Student: What is the target?

Tutor: A DUF5335 family protein from an unclassified Colwellia, possibly just one domain of it. The site spans a helical face, nearby strands and a loop near the C-terminus.

Student: Here is the target sequence: MTKYEIEPFNWQYLLNQLSIELENKTIHVEIIGESIGDLFKARDMTLIELIYDNKKDTVKIVCDHLVHLIKSPLTISFQQDQGVMNAIEILDDNVKKNVVKFKDPFLVPRP

And the starting nanobody, numbered sequentially along its chain: QVQLVESGGGLVQPGRSLRLSCAASGYTLSEYSMAWYRQAPGKQRELVASIIRNGRTDYADSVKGRFTISRDNGKNTVYLQMNSLKPEDTAVYYCNVFPLFYWGQGTQVTVSS

Here is the predicted structure of the unmutated complex.
Amino acid sequence: MTKYEIEPFNWQYLLNQLSIELENKTIHVEIIGESIGDLFKARDMTLIELIYDNKKDTVKIVCDHLVHLIKSPLTISFQQDQGVMNAIEILDDNVKKNVVKFKDPFLVPRP
Amino acid sequence: QVQLVESGGGLVQPGRSLRLSCAASGYTLSEYSMAWYRQAPGKQRELVASIIRNGRTDYADSVKGRFTISRDNGKNTVYLQMNSLKPEDTAVYYCNVFPLFYWGQGTQVTVSS
């Protein structure tokens, strides 16, 4: 499994396109603490909106039963396993991993 | 490396049409979601149109009804048909493949009287 960190210039483009791709699709949200493991899990959520607001430096995740805001993200990355992207990871300013997992992964172009 | 080449830009009068092309080597474009972005001087790069690998399309409000994104799998090429061009459409146009955002040189579109 390989993790690719996204340049901050591209955070909005990645998340805006993910929002289009995953609109009304099933996702899972996990929050993982640095030292204490899984802090939160929400499964089988229907994604409504996923956005990076450049002016507020905030990621917003809106689902049918969850609204989650991540202020001042430190990194945004995606995880790749055998040429497919099945999750994004947003490291917040408390060093918690906010992981959005997709049921239907995306192919990642190879060299 | 993923390599995408934009072409088809030019100088045109308002109301005219242009077709932009985005060609790739080394992989099959129909397996991926593709998008066109544009950037005007002094403005941020904005999404213009996208085509998801299942064929669904999406457009910025400012171009709906005037622009059409499509792909030709036989030519491994994605197109942006731009009709009824306005001076506000003047920008450098870039294509990209999701989820990688390797920005190329783009192709300049200038709409001027």
């Amino acid at each position: 499994m390989t993790k690719y960190e996204i340049e901050p210039f591209n955070w909005q483009y990645l998340l805006n396109q993910l929002s289009i791709e995953l609109e009304n699709k099933t996702i899972h949200v996990e929050i993982i603490g640095e030292s204490i493991g899984d802090l939160f899990k929400a499964r089988d959520m229907t994604l409504i909106e996923l956005i990076y607001d450049n002016k507020k430096d905030t990621v917003k995740i809106v689902c049918d039963h969850l609204v989650h805001l991540i202020k001042s993200p430190l990194t945004i990355s995606f995880q790749q396993d055998q040429g497919v992207m099945n999750a994004i990871e947003i490291l917040d300013d408390n060093v918690k991993k906010n992981v959005v997992k997709f049921k239907d992964p995306f192919l990642v172009p190879r060299p | 490396q993923v390599q995408l080449v934009e072409s088809g830009g030019g100088l045109v009068q308002p109301g005219r049409s242009l077709r932009l092309s985005c060609a790739a080597s080394g992989y099959t474009l129909s397996e991926y979601s593709m998008a066109w972005y544009r950037q005007a001087p002094g403005k941020q790069r904005e999404l213009v149109a996208s085509i998801i690998r299942n064929g669904r399309t999406d457009y910025a409000d400012s171009v709906k009804g005037r622009f059409t994104i499509s792909r030709d799998n036989g030519k491994n090429t994605v197109y942006l048909q731009m009709n009824s061009l306005k001076p506000e459409d003047t920008a450098v146009y870039y294509c990209n493949v999701f989820p990688l955002f390797y920005w190329g040189q783009g192709t300049q579109v200038t709409v001027s009287s």

Tutor: All structures and outcomes here come from computational prediction, with no binding measured in a laboratory. Each step is compared with the parent sequence, the best design so far.

Student: The first edit is Asp58Leu in the binder's CDR2, where the aspartate only grazes target Ile20. What happens?

Tutor: It scores above the parent sequence and is carried forward. Leucine rests against Ile20, probably a better neighbour for it than a charged group, and binder Ser50 gains a hydrogen bond to target Gln17.

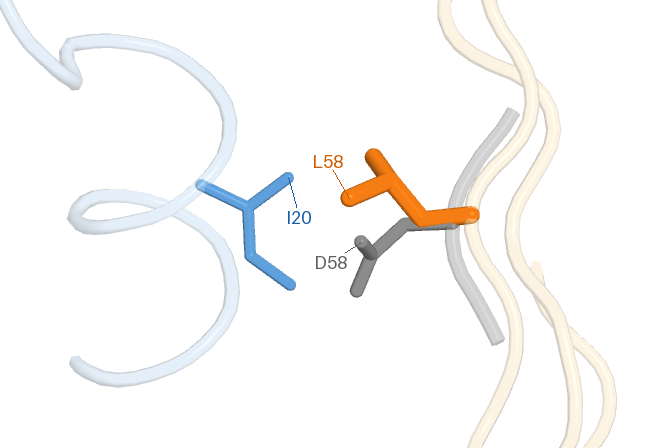
Asp58Leu beside target Ile20, with the old side chain gray, the new one orange and target residues blue. These views use one predicted model apiece and draw its polar contacts as dashes; the description keeps to bonds found in a majority of the models.

Student: Next come Ser33Tyr, Pro99Gly, Leu100Tyr and Tyr102Leu. Ser33 hydrogen-bonds to target Glu21. In CDR3, Pro99 touches target Phe78, Met85 and Val108, Leu100 touches target Tyr4, Val108 and Pro109, and Tyr102 brushes target Pro111.

Tutor: Together they score far below the parent sequence, with no reliable placement on the target. Glycine may loosen CDR3, but no single edit can be blamed.

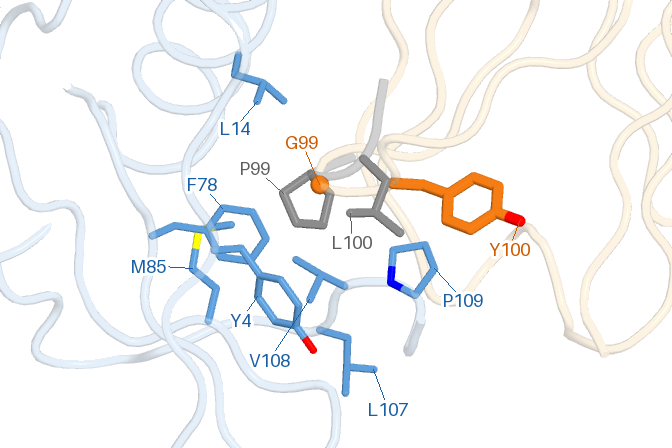
Leu100Tyr and Pro99Gly with target Tyr4, Phe78, Met85, Val108 and Pro109.

Student: What about Ser50Leu, at the CDR2 serine bonded to target Gln17?

Tutor: That scores far below the parent sequence, and the binder's position becomes uncertain. Leucine adds bulk and cannot make the hydrogen bond, either of which could matter.

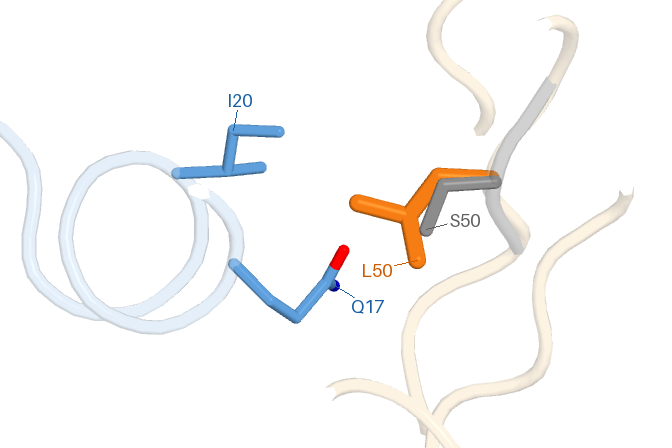
Ser50Leu laid onto the earlier pose, near target Gln17 and Ile20.

Student: And Gly26Asn, Ser33Trp, Ser50His and Leu100Lys? Gly26 has no stable contact, the serines bond to target Glu21 and Gln17, and Leu100 meets target Tyr4, Val108 and Pro109.

Tutor: The set falls far below the parent sequence, without a credible binding arrangement. Rings replacing small polar residues, or a charge on a nonpolar patch, might be responsible.

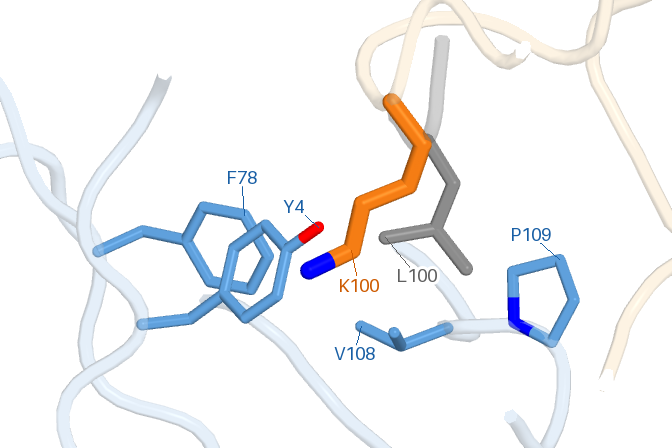
Leu100Lys laid onto the earlier pose, near target Tyr4, Phe78, Val108 and Pro109.

Student: Tyr32Phe changes a CDR1 ring lying against target Leu107 and Pro109. How does it do?

Tutor: It scores about level with the parent sequence, so tyrosine stays. Phenylalanine keeps those neighbours and also touches target Val108, suggesting that the hydroxyl contributes little.

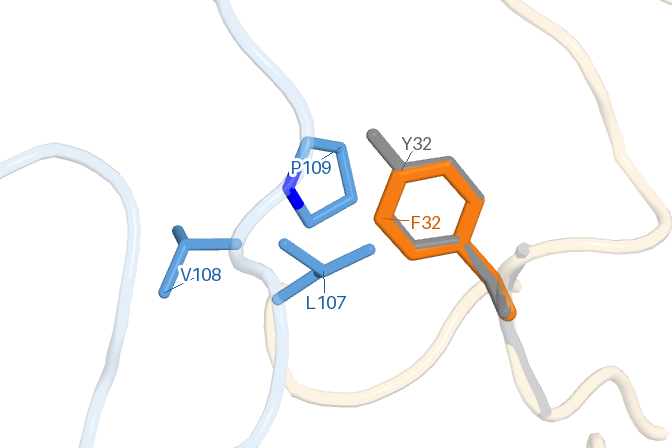
Tyr32Phe with target Leu107, Val108 and Pro109.

Student: What does Ser50Thr do at the position bonded to target Gln17?

Tutor: It lifts the design above the parent sequence and is kept. Threonine preserves the hydrogen bond and also contacts target Ile20. Its extra methyl group probably supplies packing while the hydroxyl still serves Gln17.

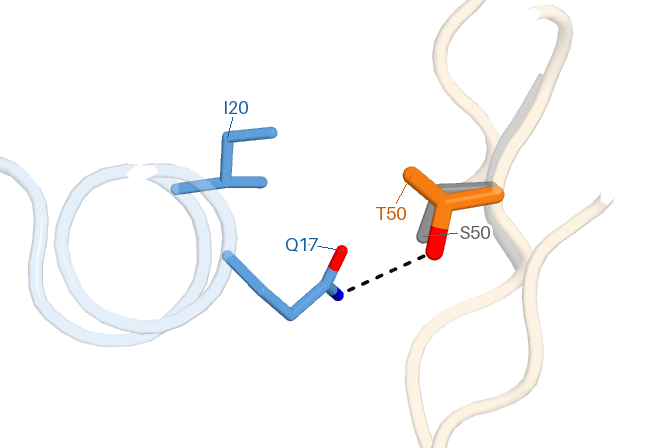
Ser50Thr with target Gln17 and Ile20.

Student: Then there is Met34Thr, at a CDR1 residue with no lasting target contact.

Tutor: The result is about even with the parent sequence, and methionine remains. Threonine makes no lasting contact either, so the interface presumably notices little.

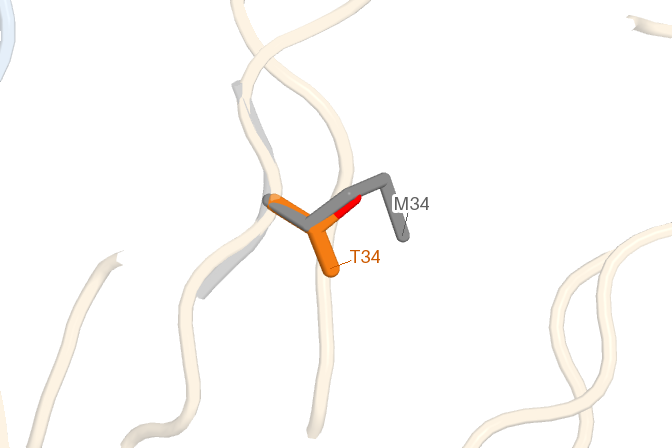
Met34Thr, with no target residue close enough to be drawn.

Student: How about Tyr32Leu, Thr50Tyr, Arg56Lys and Leu100Val? Tyr32 covers target Leu107 through Pro109, and Thr50 meets target Gln17 and Ile20. Arg56 hydrogen-bonds to that isoleucine's backbone, while Leu100 touches target Tyr4, Val108 and Pro109.

Tutor: This combination scores below the parent sequence. Tyr50 fits against target Gln17, Ile20 and Glu21, bonding to the last. But Leu32 and Val100 retain only target Pro109, and Lys56 has no steady partner. The losses may outweigh the gains, though the edits cannot be separated.

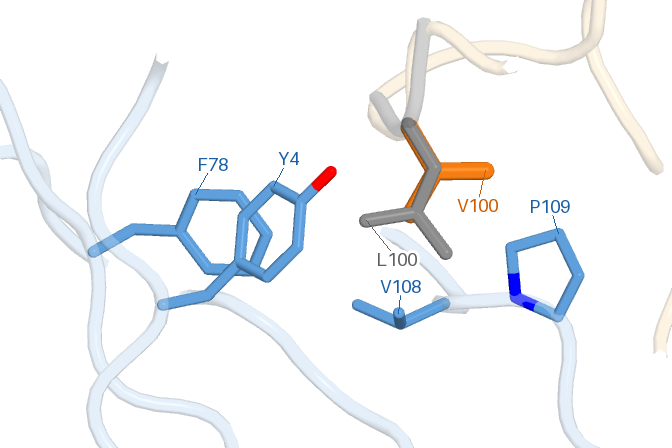
Leu100Val with target Tyr4, Phe78, Val108 and Pro109.

Student: What of Thr50Val, where threonine bonds to target Gln17 and touches target Ile20?

Tutor: Valine scores far below the parent sequence and leaves the complex poorly defined. It is nearly threonine's shape, with a methyl replacing the hydroxyl. That points to hydrogen bonding as the key feature here, and fits the leucine result too.

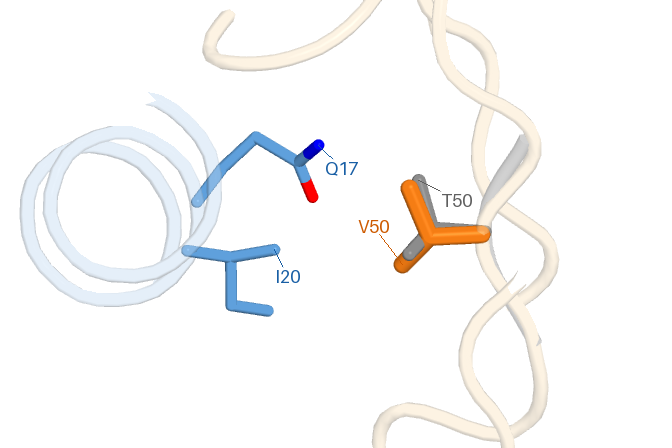
Thr50Val laid onto the earlier pose, near target Gln17 and Ile20.

Student: Now Tyr27Arg, Tyr32Leu, Pro99Ile and Leu100Val. Both tyrosines and Leu100 contact the target loop around Pro109, and Pro99 sits against target Phe78, Met85 and Val108.

Tutor: They land far below the parent sequence, with no dependable pose. The edits at 32 and 100 previously appeared in a design that kept a pose, which casts suspicion on 27 or 99 without settling it.

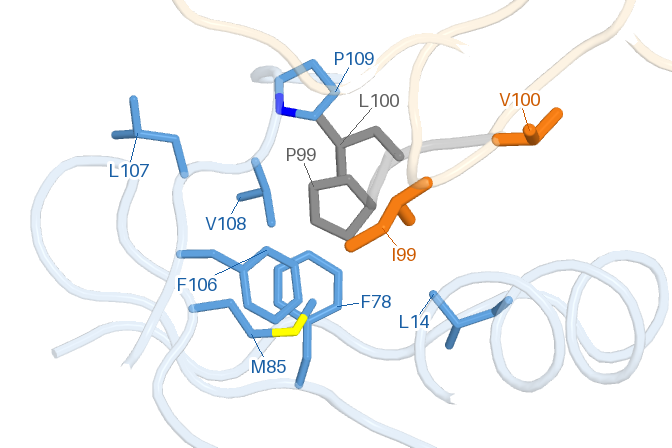
Pro99Ile and Leu100Val with target Phe78, Met85, Val108 and Pro109.

Student: Phe98Ala edits a CDR3 ring surrounded by target Leu14, Gln17, Leu18, Met85 and Phe106. What follows?

Tutor: It scores below the parent sequence. Alanine reaches only Gln17, likely leaving a mostly hydrophobic pocket unfilled. Binder Tyr27 and Arg45 also lose their packing against target Pro109 and Phe9, respectively.

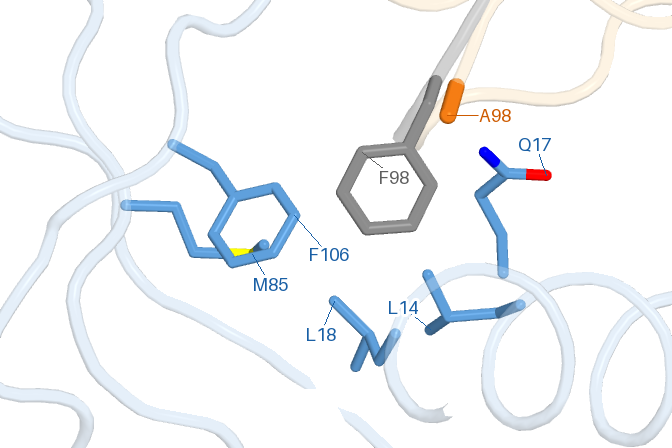
Phe98Ala with target Leu14, Gln17, Leu18, Met85 and Phe106.

Student: And Tyr27Lys, where the CDR1 tyrosine leans on target Pro109?

Tutor: There is little to choose between it and the parent sequence, which stays. Lysine has no stable contact, so this bit of packing seems dispensable.

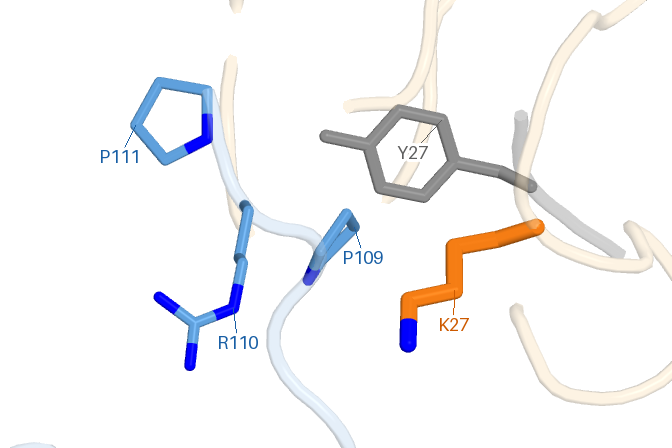
Tyr27Lys near target Pro109, Arg110 and Pro111.

Student: What happens with Arg56Asp, at the CDR2 arginine bonded to the backbone of target Ile20?

Tutor: The design drops below the parent sequence. Aspartate holds no contact, and although binder Leu100 gains target Phe78 and binder Tyr102 bonds to target Tyr4, that does not compensate. Losing the arginine's bond may hurt, as may negative charge near target Glu21 and Glu23.

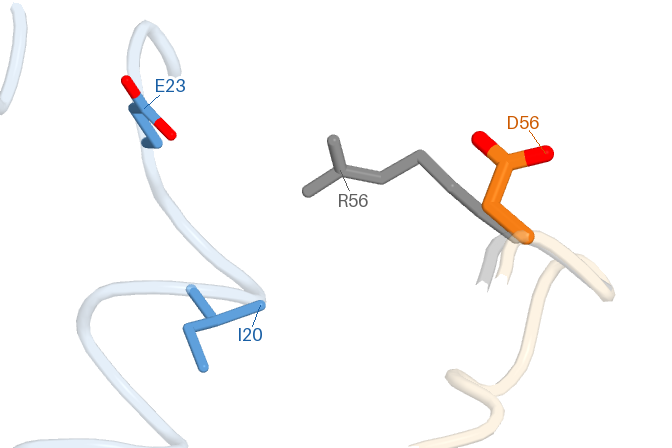
Arg56Asp with target Ile20 and Glu23.

Student: Phe101Leu is next. This CDR3 residue lies against target Asn10, Tyr13 and Leu14, with a backbone hydrogen bond to Asn10.

Tutor: It roughly ties with the parent sequence and is not adopted. Leucine keeps the packing without the backbone bond, so an aliphatic side chain appears sufficient.

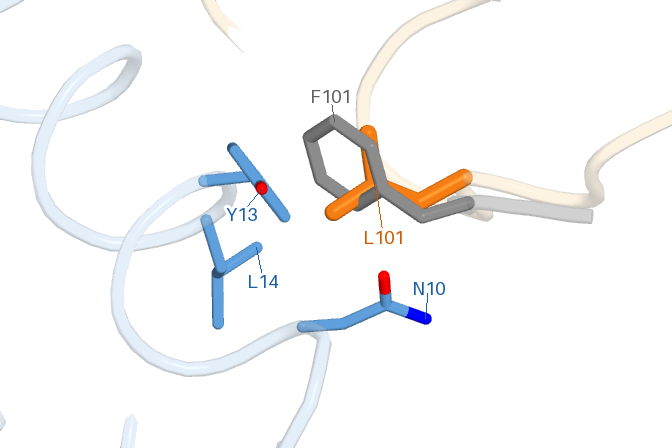
Phe101Leu with target Asn10, Tyr13 and Leu14.

Student: And Leu100Ile, at the leucine touching target Tyr4, Val108 and Pro109?

Tutor: That scores about the same as the parent sequence, so leucine remains. Isoleucine gives up Tyr4 but holds Val108 and Pro109, suggesting some freedom in nonpolar shape.

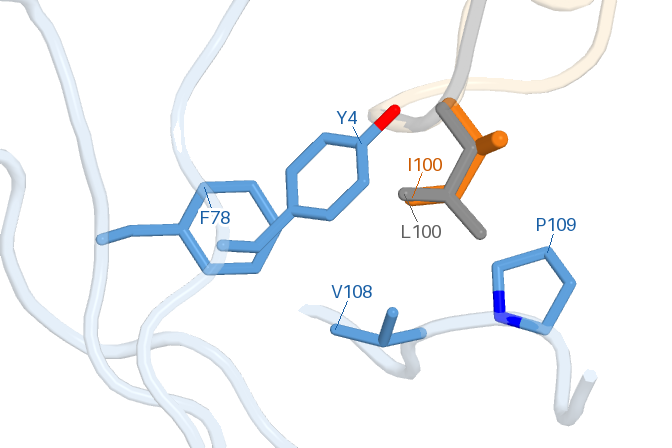
Leu100Ile with target Tyr4, Phe78, Val108 and Pro109.

Student: What about Pro99Val, where proline nestles against target Phe78, Met85 and Val108?

Tutor: It comes out far below the parent sequence. Valine retains only Val108. Binder Leu100 loses target Tyr4 and Val108, and binder Arg53 loses its bond to the backbone of target Pro105. Proline's ring probably both fills this spot and shapes CDR3 for its neighbours.

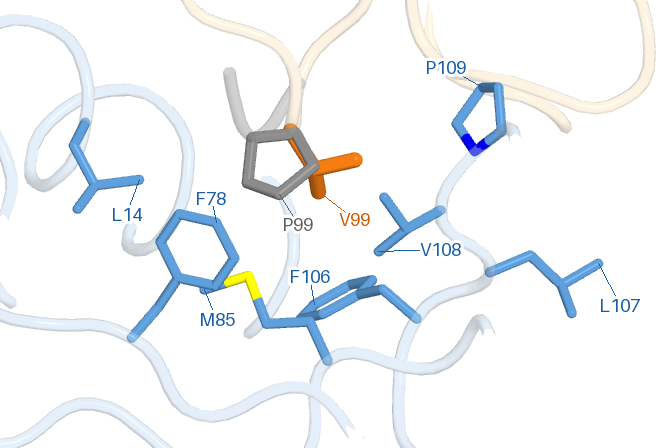
Pro99Val with target Phe78, Met85, Phe106 and Val108.

Student: Consider Tyr27Val, Ile52Leu, Leu100Pro and Phe101Ile. Tyr27 touches target Pro109, and Ile52 target Glu21. Leu100 meets target Tyr4, Val108 and Pro109, and Phe101 target Asn10, Tyr13 and Leu14.

Tutor: The group scores above the parent sequence, and all are carried forward. Val27, Leu52 and Ile101 keep their packing partners, while Pro100 retains only Tyr4. Binder Tyr37 gains a bond to target Asn16, binder Phe98 reaches target Glu21, and binder Pro99 trades target Phe78 for Phe106. Backbone bonds to target Asn10 and Tyr13 disappear. Adjacent prolines might stiffen CDR3 usefully, but no edit can take the credit alone.

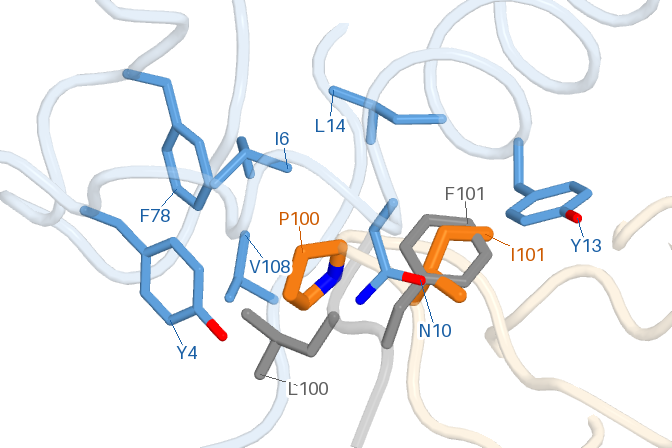
Leu100Pro and Phe101Ile with target Tyr4, Asn10, Tyr13 and Leu14.

Student: Then Thr50Tyr, Pro99Val, Pro100Tyr and Ile101Val? Thr50 meets target Gln17 and Ile20, and Pro99 target Met85 and Phe106 through Val108. Pro100 touches target Tyr4, and Ile101 target Asn10, Tyr13 and Leu14.

Tutor: This variant scores far below the parent sequence and has no trustworthy placement. Pro99Val was costly by itself, making it a plausible contributor.

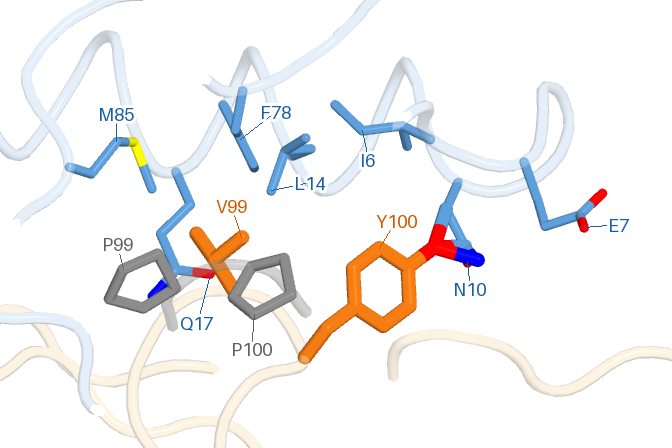
Pro99Val and Pro100Tyr with target Asn10, Leu14, Gln17, Phe78 and Met85.

Student: What does Arg56Glu do, now that the arginine only skims target Ile20 and Glu23?

Tutor: It sends the design far below the parent sequence. Glutamate finds no steady partner and the binder shifts, losing contacts with target Phe9, Asn16 and Leu107. Since arginine was barely in contact, repulsion from the target's nearby glutamates is a likely explanation, consistent with the aspartate result.

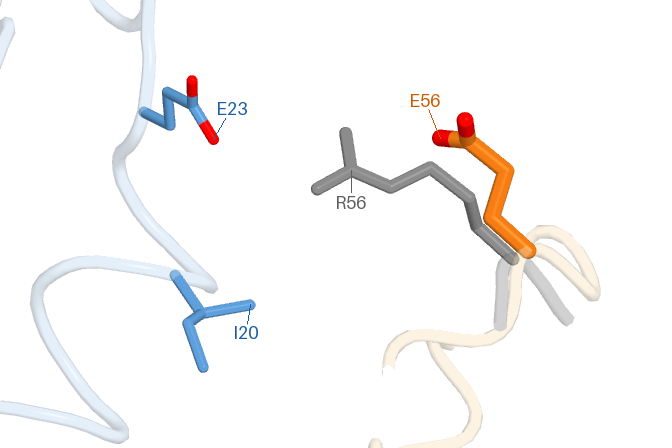
Arg56Glu with target Ile20 and Glu23.

Student: Which design is best overall?

Tutor: The one carrying Tyr27Val, Ser50Thr, Ile52Leu, Asp58Leu, Leu100Pro and Phe101Ile. It scores far above the start, with a confidently predicted interface.

Its sequence is: QVQLVESGGGLVQPGRSLRLSCAASGVTLSEYSMAWYRQAPGKQRELVATILRNGRTLYADSVKGRFTISRDNGKNTVYLQMNSLKPEDTAVYYCNVFPPIYWGQGTQVTVSS

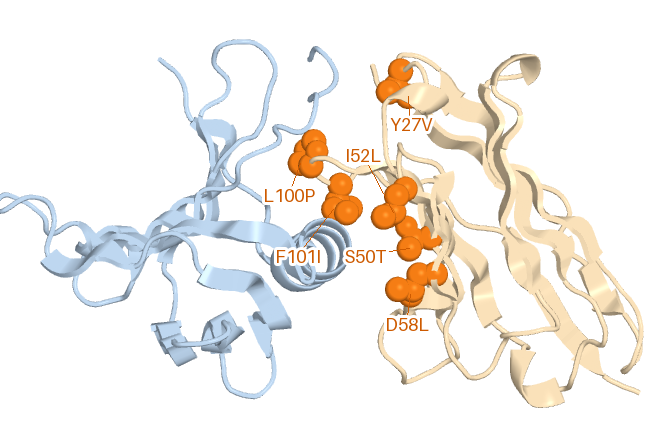
The final complex, with the target pale blue, the binder pale orange and side chains that differ from the start as orange spheres.

Student: So what does this target want from a binder?

Tutor: The predictions favor a hydrophobic CDR3 core: phenylalanine at 98, among target Leu14, Leu18, Met85 and Phe106, and proline at 99. At binder position 50 they favor a small hydroxyl-bearing residue facing target Gln17, with threonine ahead of serine. Leucine is preferred to aspartate at 58, although its contact with target Ile20 does not persist in the final model.

Either tyrosine or phenylalanine at binder position 32 covers the target loop. Positions 100 and 101 accept several nonpolar shapes, and 27 appears tolerant. Binder Ser33 bonds to target Glu21, and framework Tyr37, Arg45 and Trp103 surround target Tyr13, though none of these is tested alone.

For predicted binding, avoid shrinking Phe98, replacing Pro99, putting a purely nonpolar side chain at 50, or placing negative charge at 56.